Minibinder variants against a Microviridae nonstructural protein

The target was a nonstructural protein from unclassified Microviridae, or possibly one domain of it.

Target sequence: MKLMVFTVYDSAVGAHLQPFFSRSMGEAIRSFQDACNDPQTNFNKHSMDYTLFLLGTFDDAGGVFDTSPPERVSSALELIIKPDSPRTPAPWDADPKIKIGQR

Starting binder: QSPAAARRKKENRERAIKMVKGYGGDEDLIRMSQKAMARLKANMKDNPPGSKIGKEARRLYISSQENFAAILEAIAEKRARENQ

Predicted starting complex, target first:
Amino acid sequence: MKLMVFTVYDSAVGAHLQPFFSRSMGEAIRSFQDACNDPQTNFNKHSMDYTLFLLGTFDDAGGVFDTSPPERVSSALELIIKPDSPRTPAPWDADPKIKIGQR
Amino acid sequence: QSPAAARRKKENRERAIKMVKGYGGDEDLIRMSQKAMARLKANMKDNPPGSKIGKEARRLYISSQENFAAILEAIAEKRARENQ
Repeated sequence: MKLMVFTVYDSAVGAHLQPFFSRSMGEAIRSFQDACNDPQTNFNKHSMDYTLFLLGTFDDAGGVFDTSPPERVSSALELIIKPDSPRTPAPWDADPKIKIGQR
Repeated sequence: QSPAAARRKKENRERAIKMVKGYGGDEDLIRMSQKAMARLKANMKDNPPGSKIGKEARRLYISSQENFAAILEAIAEKRARENQ
């Protein structure tokens, strides 16, 4: 199987963070977006500074990387979601572990 | 067009081809790209024009329009091959 290899670049530091693997570009973008929308992360707090890059692929059968120059995928600033409309919470929706209609 | 503009267009096309190949669905890529551009435009409107966020959103928005055009062209070319 070929896994795609990504980093997040921190422009305030001038360095790429630890690389990670994903099965597809779309999956990597969703994972990064979830982190960007978590208010406890630096990606959310400093959204101007973080950009997702593609580095290449890793074949886990052969243990071989195939790399290219880093290619920009998405910035944190473009992935932070603003609500389109307010949600009315259900009476028992005070516990974040109990949700209705979530996918 | 200038040699620099031609080089930039070639680089954008090459990047778009990789994005289309690796994303895992043309319609999902289009939708994601449209939403990303819309978020950048909203950031331009929601922040002062001279602010760091407002300036960065404008820069990224301009780039995203060129990148999206290249993505649409790459998808159309791929679909034309699939219809042969």

All structures and changes in binding were predicted computationally, and none was confirmed by measurement.

Within the binder, the N43M swap increased predicted affinity for the target. N43, on helix 2, had only grazed target L77, whereas methionine packed against it, probably because a longer, uncharged side chain reached the leucine more easily. The pose also shifted. Binder M19 moved from target M25 and V73 to I29, binder G22 traded its backbone hydrogen bond with target M25 for one with E27, and the backbone of binder Y23 bonded to target R30. This mutant became the running best.

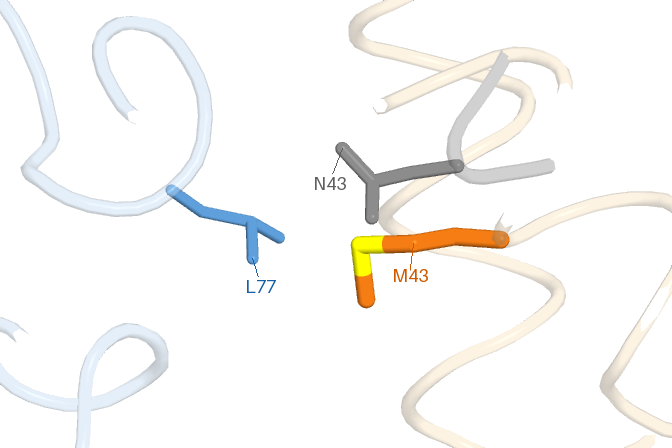
N43M beside target L77, with the old side chain in gray, the new one in orange and the target residue in blue. Only one of the repeated predictions is pictured each time, with dashes for its possible hydrogen bonds; the text goes by what most predictions agree on, which may be fewer bonds.

Y23K likely made the binder much looser than the running best. The helix 1 tyrosine had rested on target R30 and hydrogen-bonded to Q33, and with lysine the binder could not be placed reliably. Losing the ring and bringing a positive charge near an arginine may both have hurt.

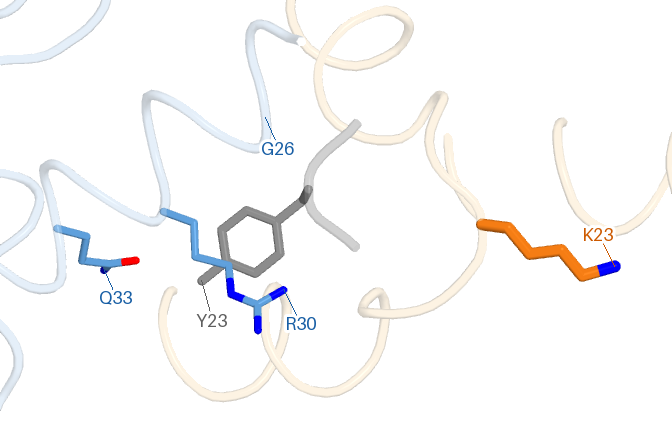
Y23K laid onto the earlier pose, with target G26, R30 and Q33.

The modelled interface after L60M was far less stable. L60, on helix 3, had sat against target L77 and E78, and the mutant had no dependable pose. Methionine is also hydrophobic, so the compact, branched shape of leucine may have been what mattered.

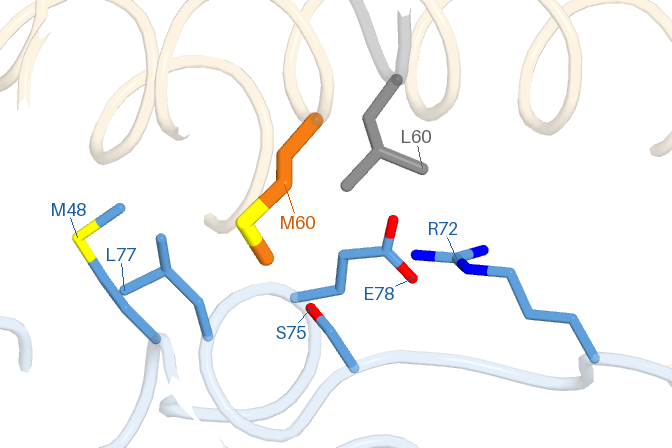
L60M with target M48, R72, S75, L77 and E78.

As a result of A38R, predicted affinity decreased sharply. A38, on helix 2, had lain against target K82, and arginine left the binding mode uncertain. A long, positive side chain next to that lysine could have caused both crowding and repulsion.

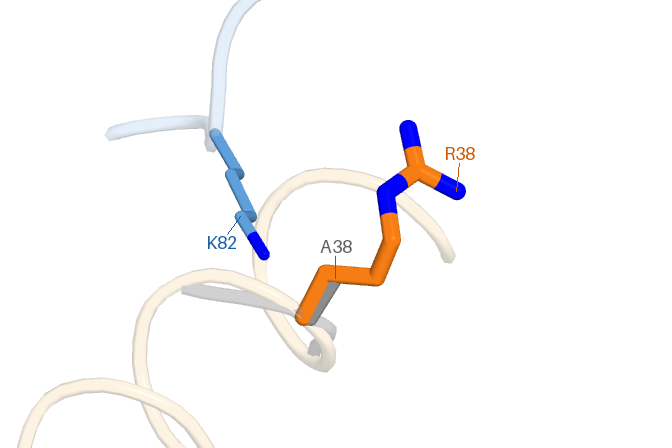
A38R laid onto the earlier pose, next to target K82.

The S64A swap greatly decreased the binder's predicted affinity. S64, on helix 3, had made no consistent contact with the target, yet removing its hydroxyl left no trustworthy pose. The contacts did not explain this result.

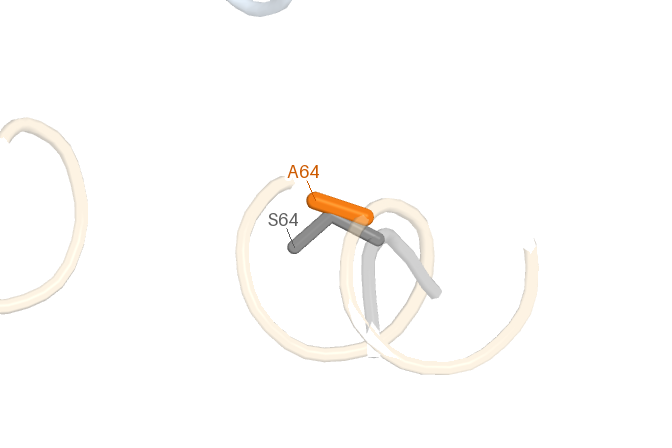
S64A laid onto the earlier pose, with no target residue near enough to draw.

A36K was predicted to make the binder tighter than the running best. A36, on helix 2, had only brushed target E78 through I81, whereas lysine packed against E78, where its reach and opposite charge plausibly helped. The pose shifted again: binder M19 and Y23 regained target M25, the backbone bond of binder G22 returned from target E27 to M25, and binder Y23 left target R30. A36K was carried forward with N43M.

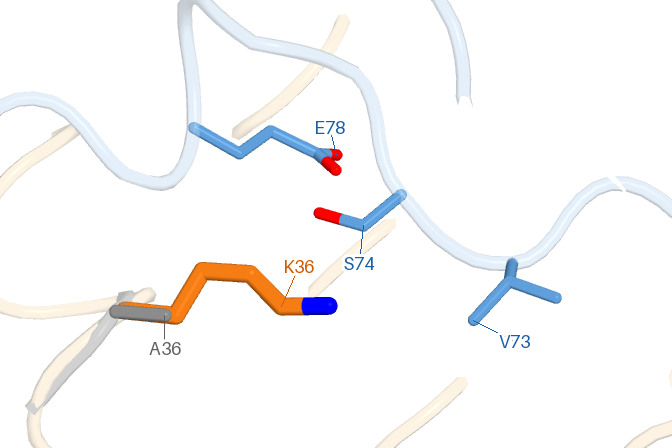
A36K with target V73, S74 and E78, the old binder laid onto the new pose.

After L40K, the modelled interface was far less stable. L40, on helix 2, had leaned on target E78, and the lysine mutant could not be positioned with confidence. Although lysine complements glutamate in charge, this spot seemed to need the nonpolar bulk of leucine.

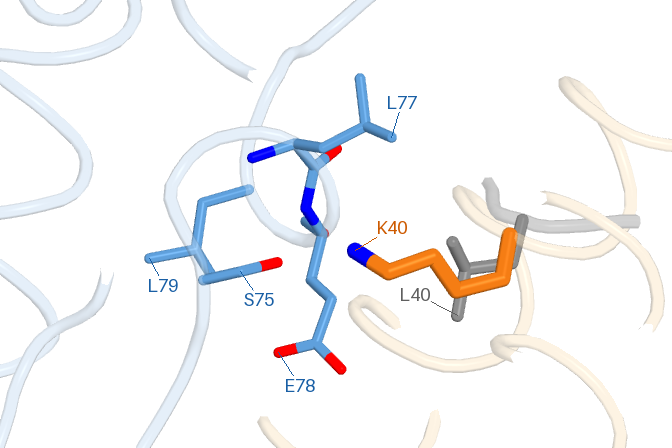
L40K laid onto the earlier pose, with target S75, L77, E78 and L79.

As a result of Y23F, predicted affinity decreased. Phenylalanine kept the backbone hydrogen bond to target G26 and the packing against G26 and I29, but lost tyrosine's contact with target M25. Taken with Y23K, this suggested that the ring did much of the work and that the hydroxyl improved its fit. Tyrosine stayed.

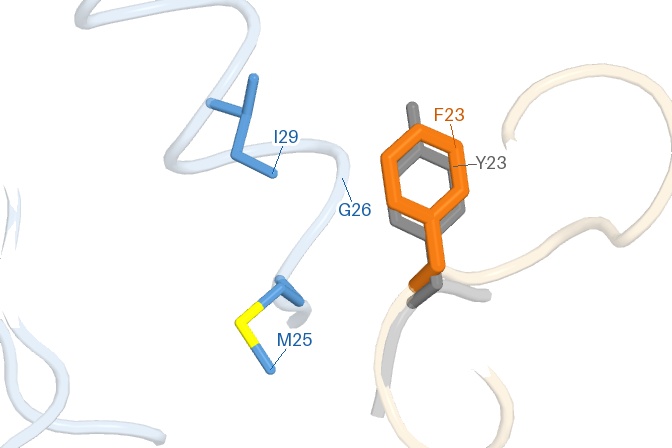
Y23F with target M25, G26 and I29.

Within the binder, G22P greatly decreased predicted affinity. G22, on helix 1, had shared a backbone hydrogen bond with target M25, and no reliable pose remained with proline. Proline restricts the backbone and lacks an amide hydrogen, so it may have distorted a stretch that bonded directly to the target.

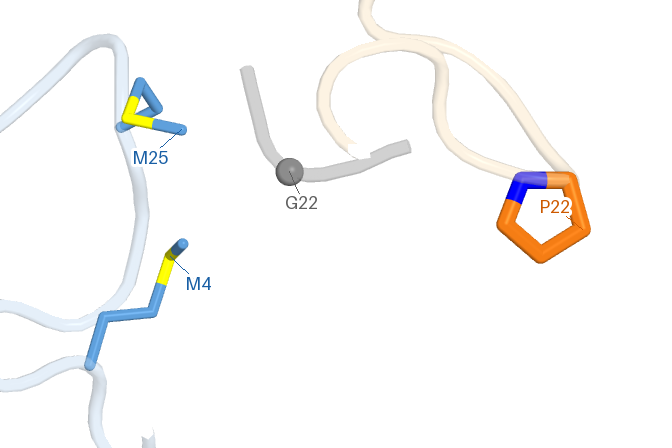
G22P laid onto the earlier pose, with target M4 and M25.

R39K+L40A+E56I likely made the binder much looser than the running best. Binder R39 had packed against target I81, binder L40 against target E78, and binder E56, on helix 3, against target M48 and L77. The mutant had no clear placement. Shortening L40 may have removed useful packing, but the three effects could not be separated.

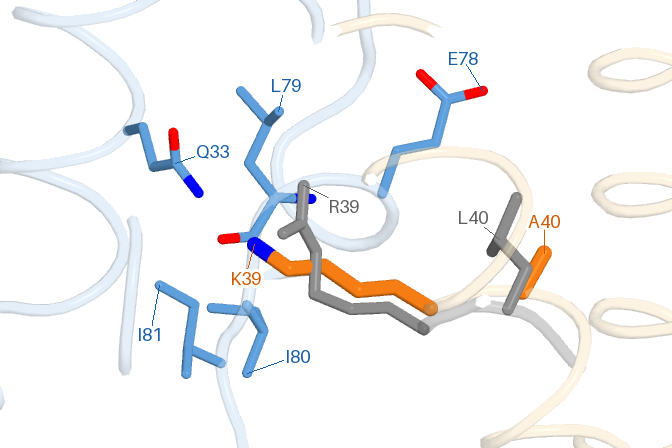
R39K and L40A laid onto the earlier pose, with target Q33 and E78 through I81.

The predicted interface after M19L+K36N+R39L was far less stable. Binder M19 had touched target M25 and I29, while binder K36 and R39 had met target E78 and I81, respectively. No convincing pose emerged. The swaps reshaped a hydrophobic contact on helix 1 and removed two positive charges near target E78, and any of these could have been responsible.

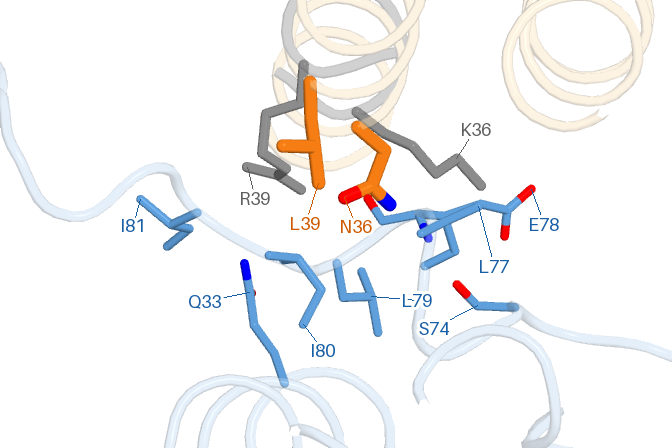
R39L and K36N laid onto the earlier pose, with target residues including E78 and I81.

As a result of E14R, predicted affinity increased. E14, on helix 1, had no lasting contact with the target, whereas arginine formed a salt bridge with target E71. Replacing a like charge with a long, oppositely charged side chain near this glutamate was the probable reason. E14R joined N43M and A36K in the running best.

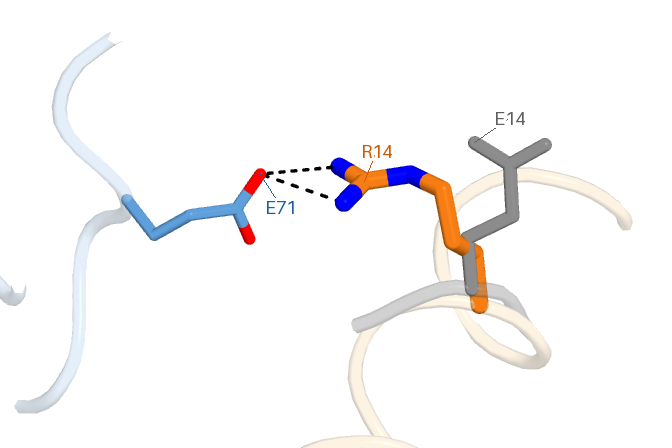
E14R beside target E71.

Together, G22F+K36A+N67E increased the binder's predicted affinity. F22 kept glycine's backbone bond to target M25 and added packing against target M4, M25 and L54, a nonpolar patch well suited to an aromatic ring. Returning binder position 36 to alanine gave up a salt bridge that lysine had by then formed with target E78, but kept the packing there. On helix 3, N67 had lacked a steady partner, and E67 formed a salt bridge with target R72.

Elsewhere, binder R15 gained hydrogen bonds to the backbone of target R72 and V73, while coming close to the like charge of R72, and binder M19 lost target I29. No single swap could be credited, and all three were carried forward.

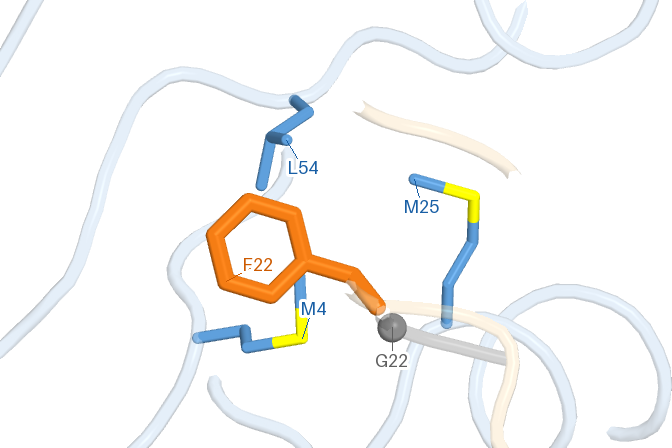
G22F with target M4, M25 and L54.

R14W+R15F+E67D was expected to make the binder much looser than the running best. Binder R14 had by now only skimmed target E71, but binder R15 had packed against target E71 and R72 and bonded to the backbone there, and binder E67 had paired with target R72. The mutant's pose was unresolved. Aromatic rings may have been poor substitutes for arginine at this charged strand, and aspartate may have been too short for the salt bridge.

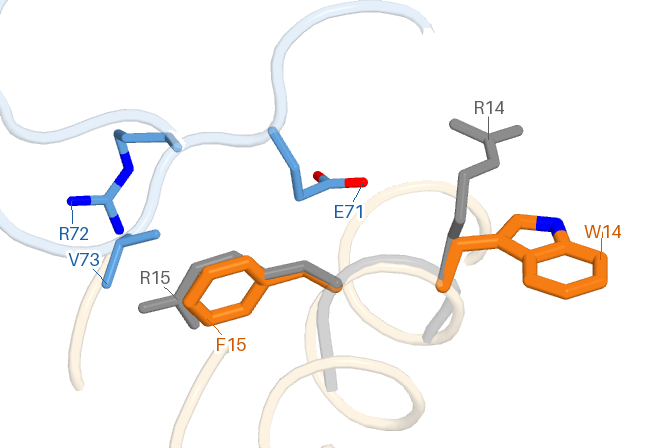
R15F and R14W laid onto the earlier pose, with target E71, R72 and V73.

With R15A+K18R+M19V, the modelled interface was far less stable. Alongside the backbone bonds made by binder R15, binder K18 had hydrogen-bonded to target S68 and formed a salt bridge with E71, and binder M19 had lain against target M25 and V73. The mutant could not be placed with any certainty. Alanine could not supply arginine's side-chain bonds and valine had less reach than methionine, though neither effect was isolated from that of K18R.

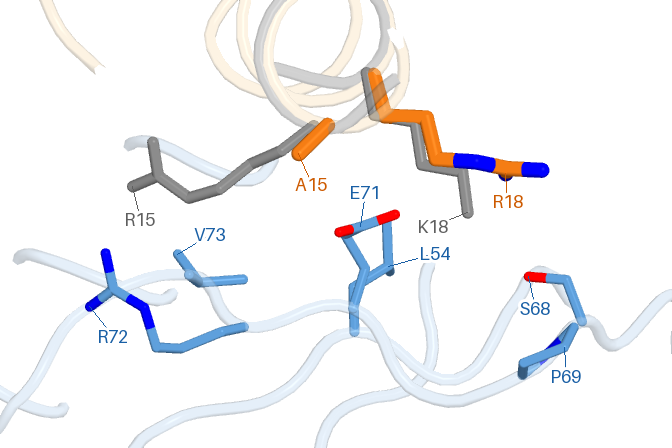
K18R and R15A laid onto the earlier pose, with target residues including S68, E71, R72 and V73.

As a result of Y23P+I53R+L60Y, predicted affinity fell steeply. Binder Y23 had engaged target G26 and I29. On helix 3, I53 had covered target M48 and L77, and L60 target S75 and L77. No dependable pose was found. A proline at a backbone contact, a charge against nonpolar residues and a bulky ring in place of leucine were all plausible causes.

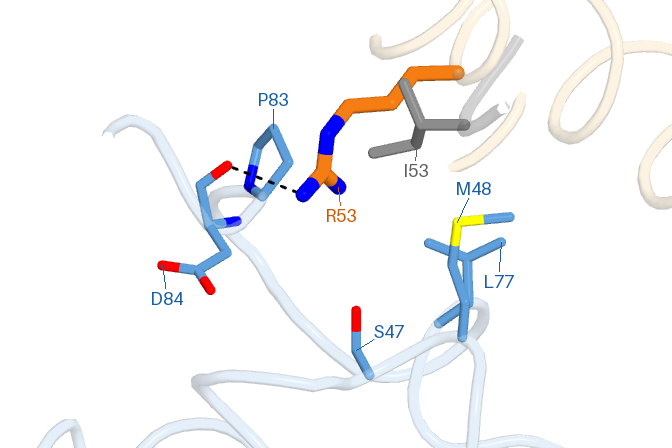
I53R with target S47, M48, L77, P83 and D84.

The R39M swap greatly decreased the binder's predicted affinity. In the running best, R39 on helix 2 donated a hydrogen bond to the backbone of target E78. Methionine packed against target I81 instead, which apparently did not make up for the lost bond and positive charge.

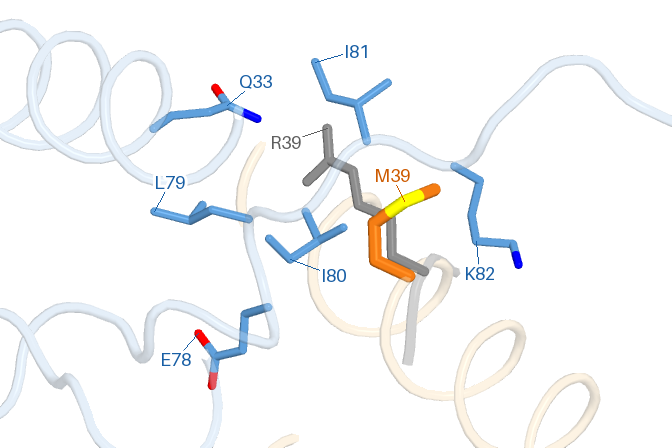
R39M with target Q33 and E78 through K82.

R15K+Y23F+M43R likely left the binder much looser than the running best. K15 still touched target E71 but lacked arginine's bonds to the backbone of target R72 and V73. Binder F23 kept the contacts with target G26 and I29, and binder R43 still met target L77. Elsewhere, binder K18, M19 and F22 lost target S68, V73 and L54, respectively. Y23F had already been unfavorable alone, and the missing backbone bonds may have added to its cost.

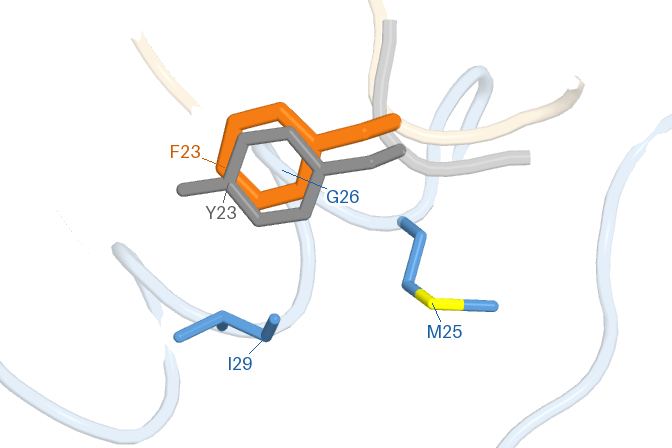
The Y23F swap of this mutant, with target M25, G26 and I29.

The modelled interface after M19F+M43Q was more stable. Binder F19 packed against target M25 and V73 as methionine had, perhaps filling that nonpolar space more fully. Binder Q43 kept target L77 and also reached K82. In addition, binder F22 gained packing against target T57, and binder R39 against target E78 and L79. Neither swap was tested alone, and both were kept.

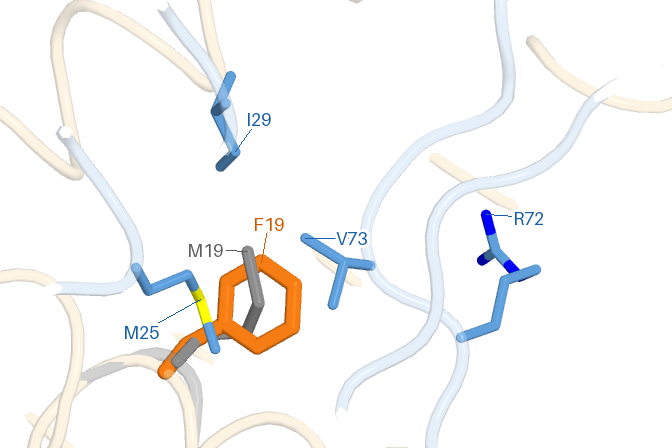
M19F with target M25, I29, R72 and V73.

That mutant was the best design overall. It differed from the start by E14R+M19F+G22F+N43Q+N67E and was predicted to bind far better, with a confidently modelled interface.

Final binder: QSPAAARRKKENRRRAIKFVKFYGGDEDLIRMSQKAMARLKAQMKDNPPGSKIGKEARRLYISSQEEFAAILEAIAEKRARENQ

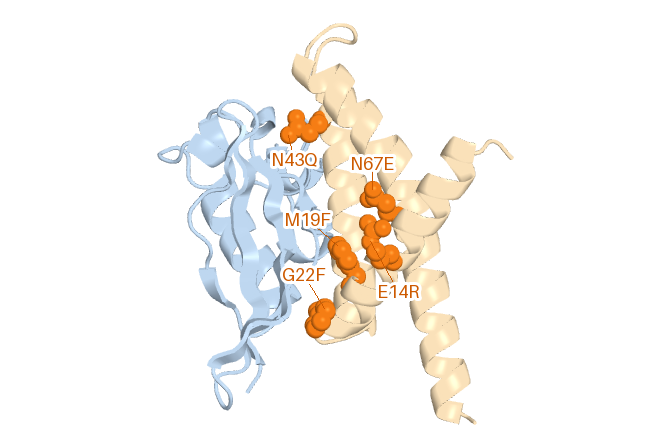
The whole final complex, with the target in pale blue, the binder in pale orange and the side chains that differ from the start as orange spheres.

Against this target, the predictions favored aromatic side chains at binder positions 19, 22 and 23, gathered around target M25 and reaching M4, I29, L54 and V73, with backbone hydrogen bonds to target M25 and G26. Tyrosine did better than phenylalanine at 23. At the target's E71 to V73 strand, they favored complementary charges and hydrogen-bond donors: binder R14 and K18 for target E71, binder R15 for the strand's backbone, and binder E67 for target R72. The support for binder positions 15, 18, 19 and 67, and for phenylalanine at 22, came only from combined swaps.

Around target M48, L77 and E78, the favored binder had nonpolar L40, I53 and L60, an arginine at 39, and a long, uncharged methionine or glutamine at 43, while position 36 accepted lysine or alanine. The predictions argued against proline at binder position 22, lysine at 23 or 40, arginine at 38 beside target K82, and methionine at 39. Even the mild-looking L60M and S64A were strongly disfavored, so chemical similarity alone was a poor guide to a safe swap.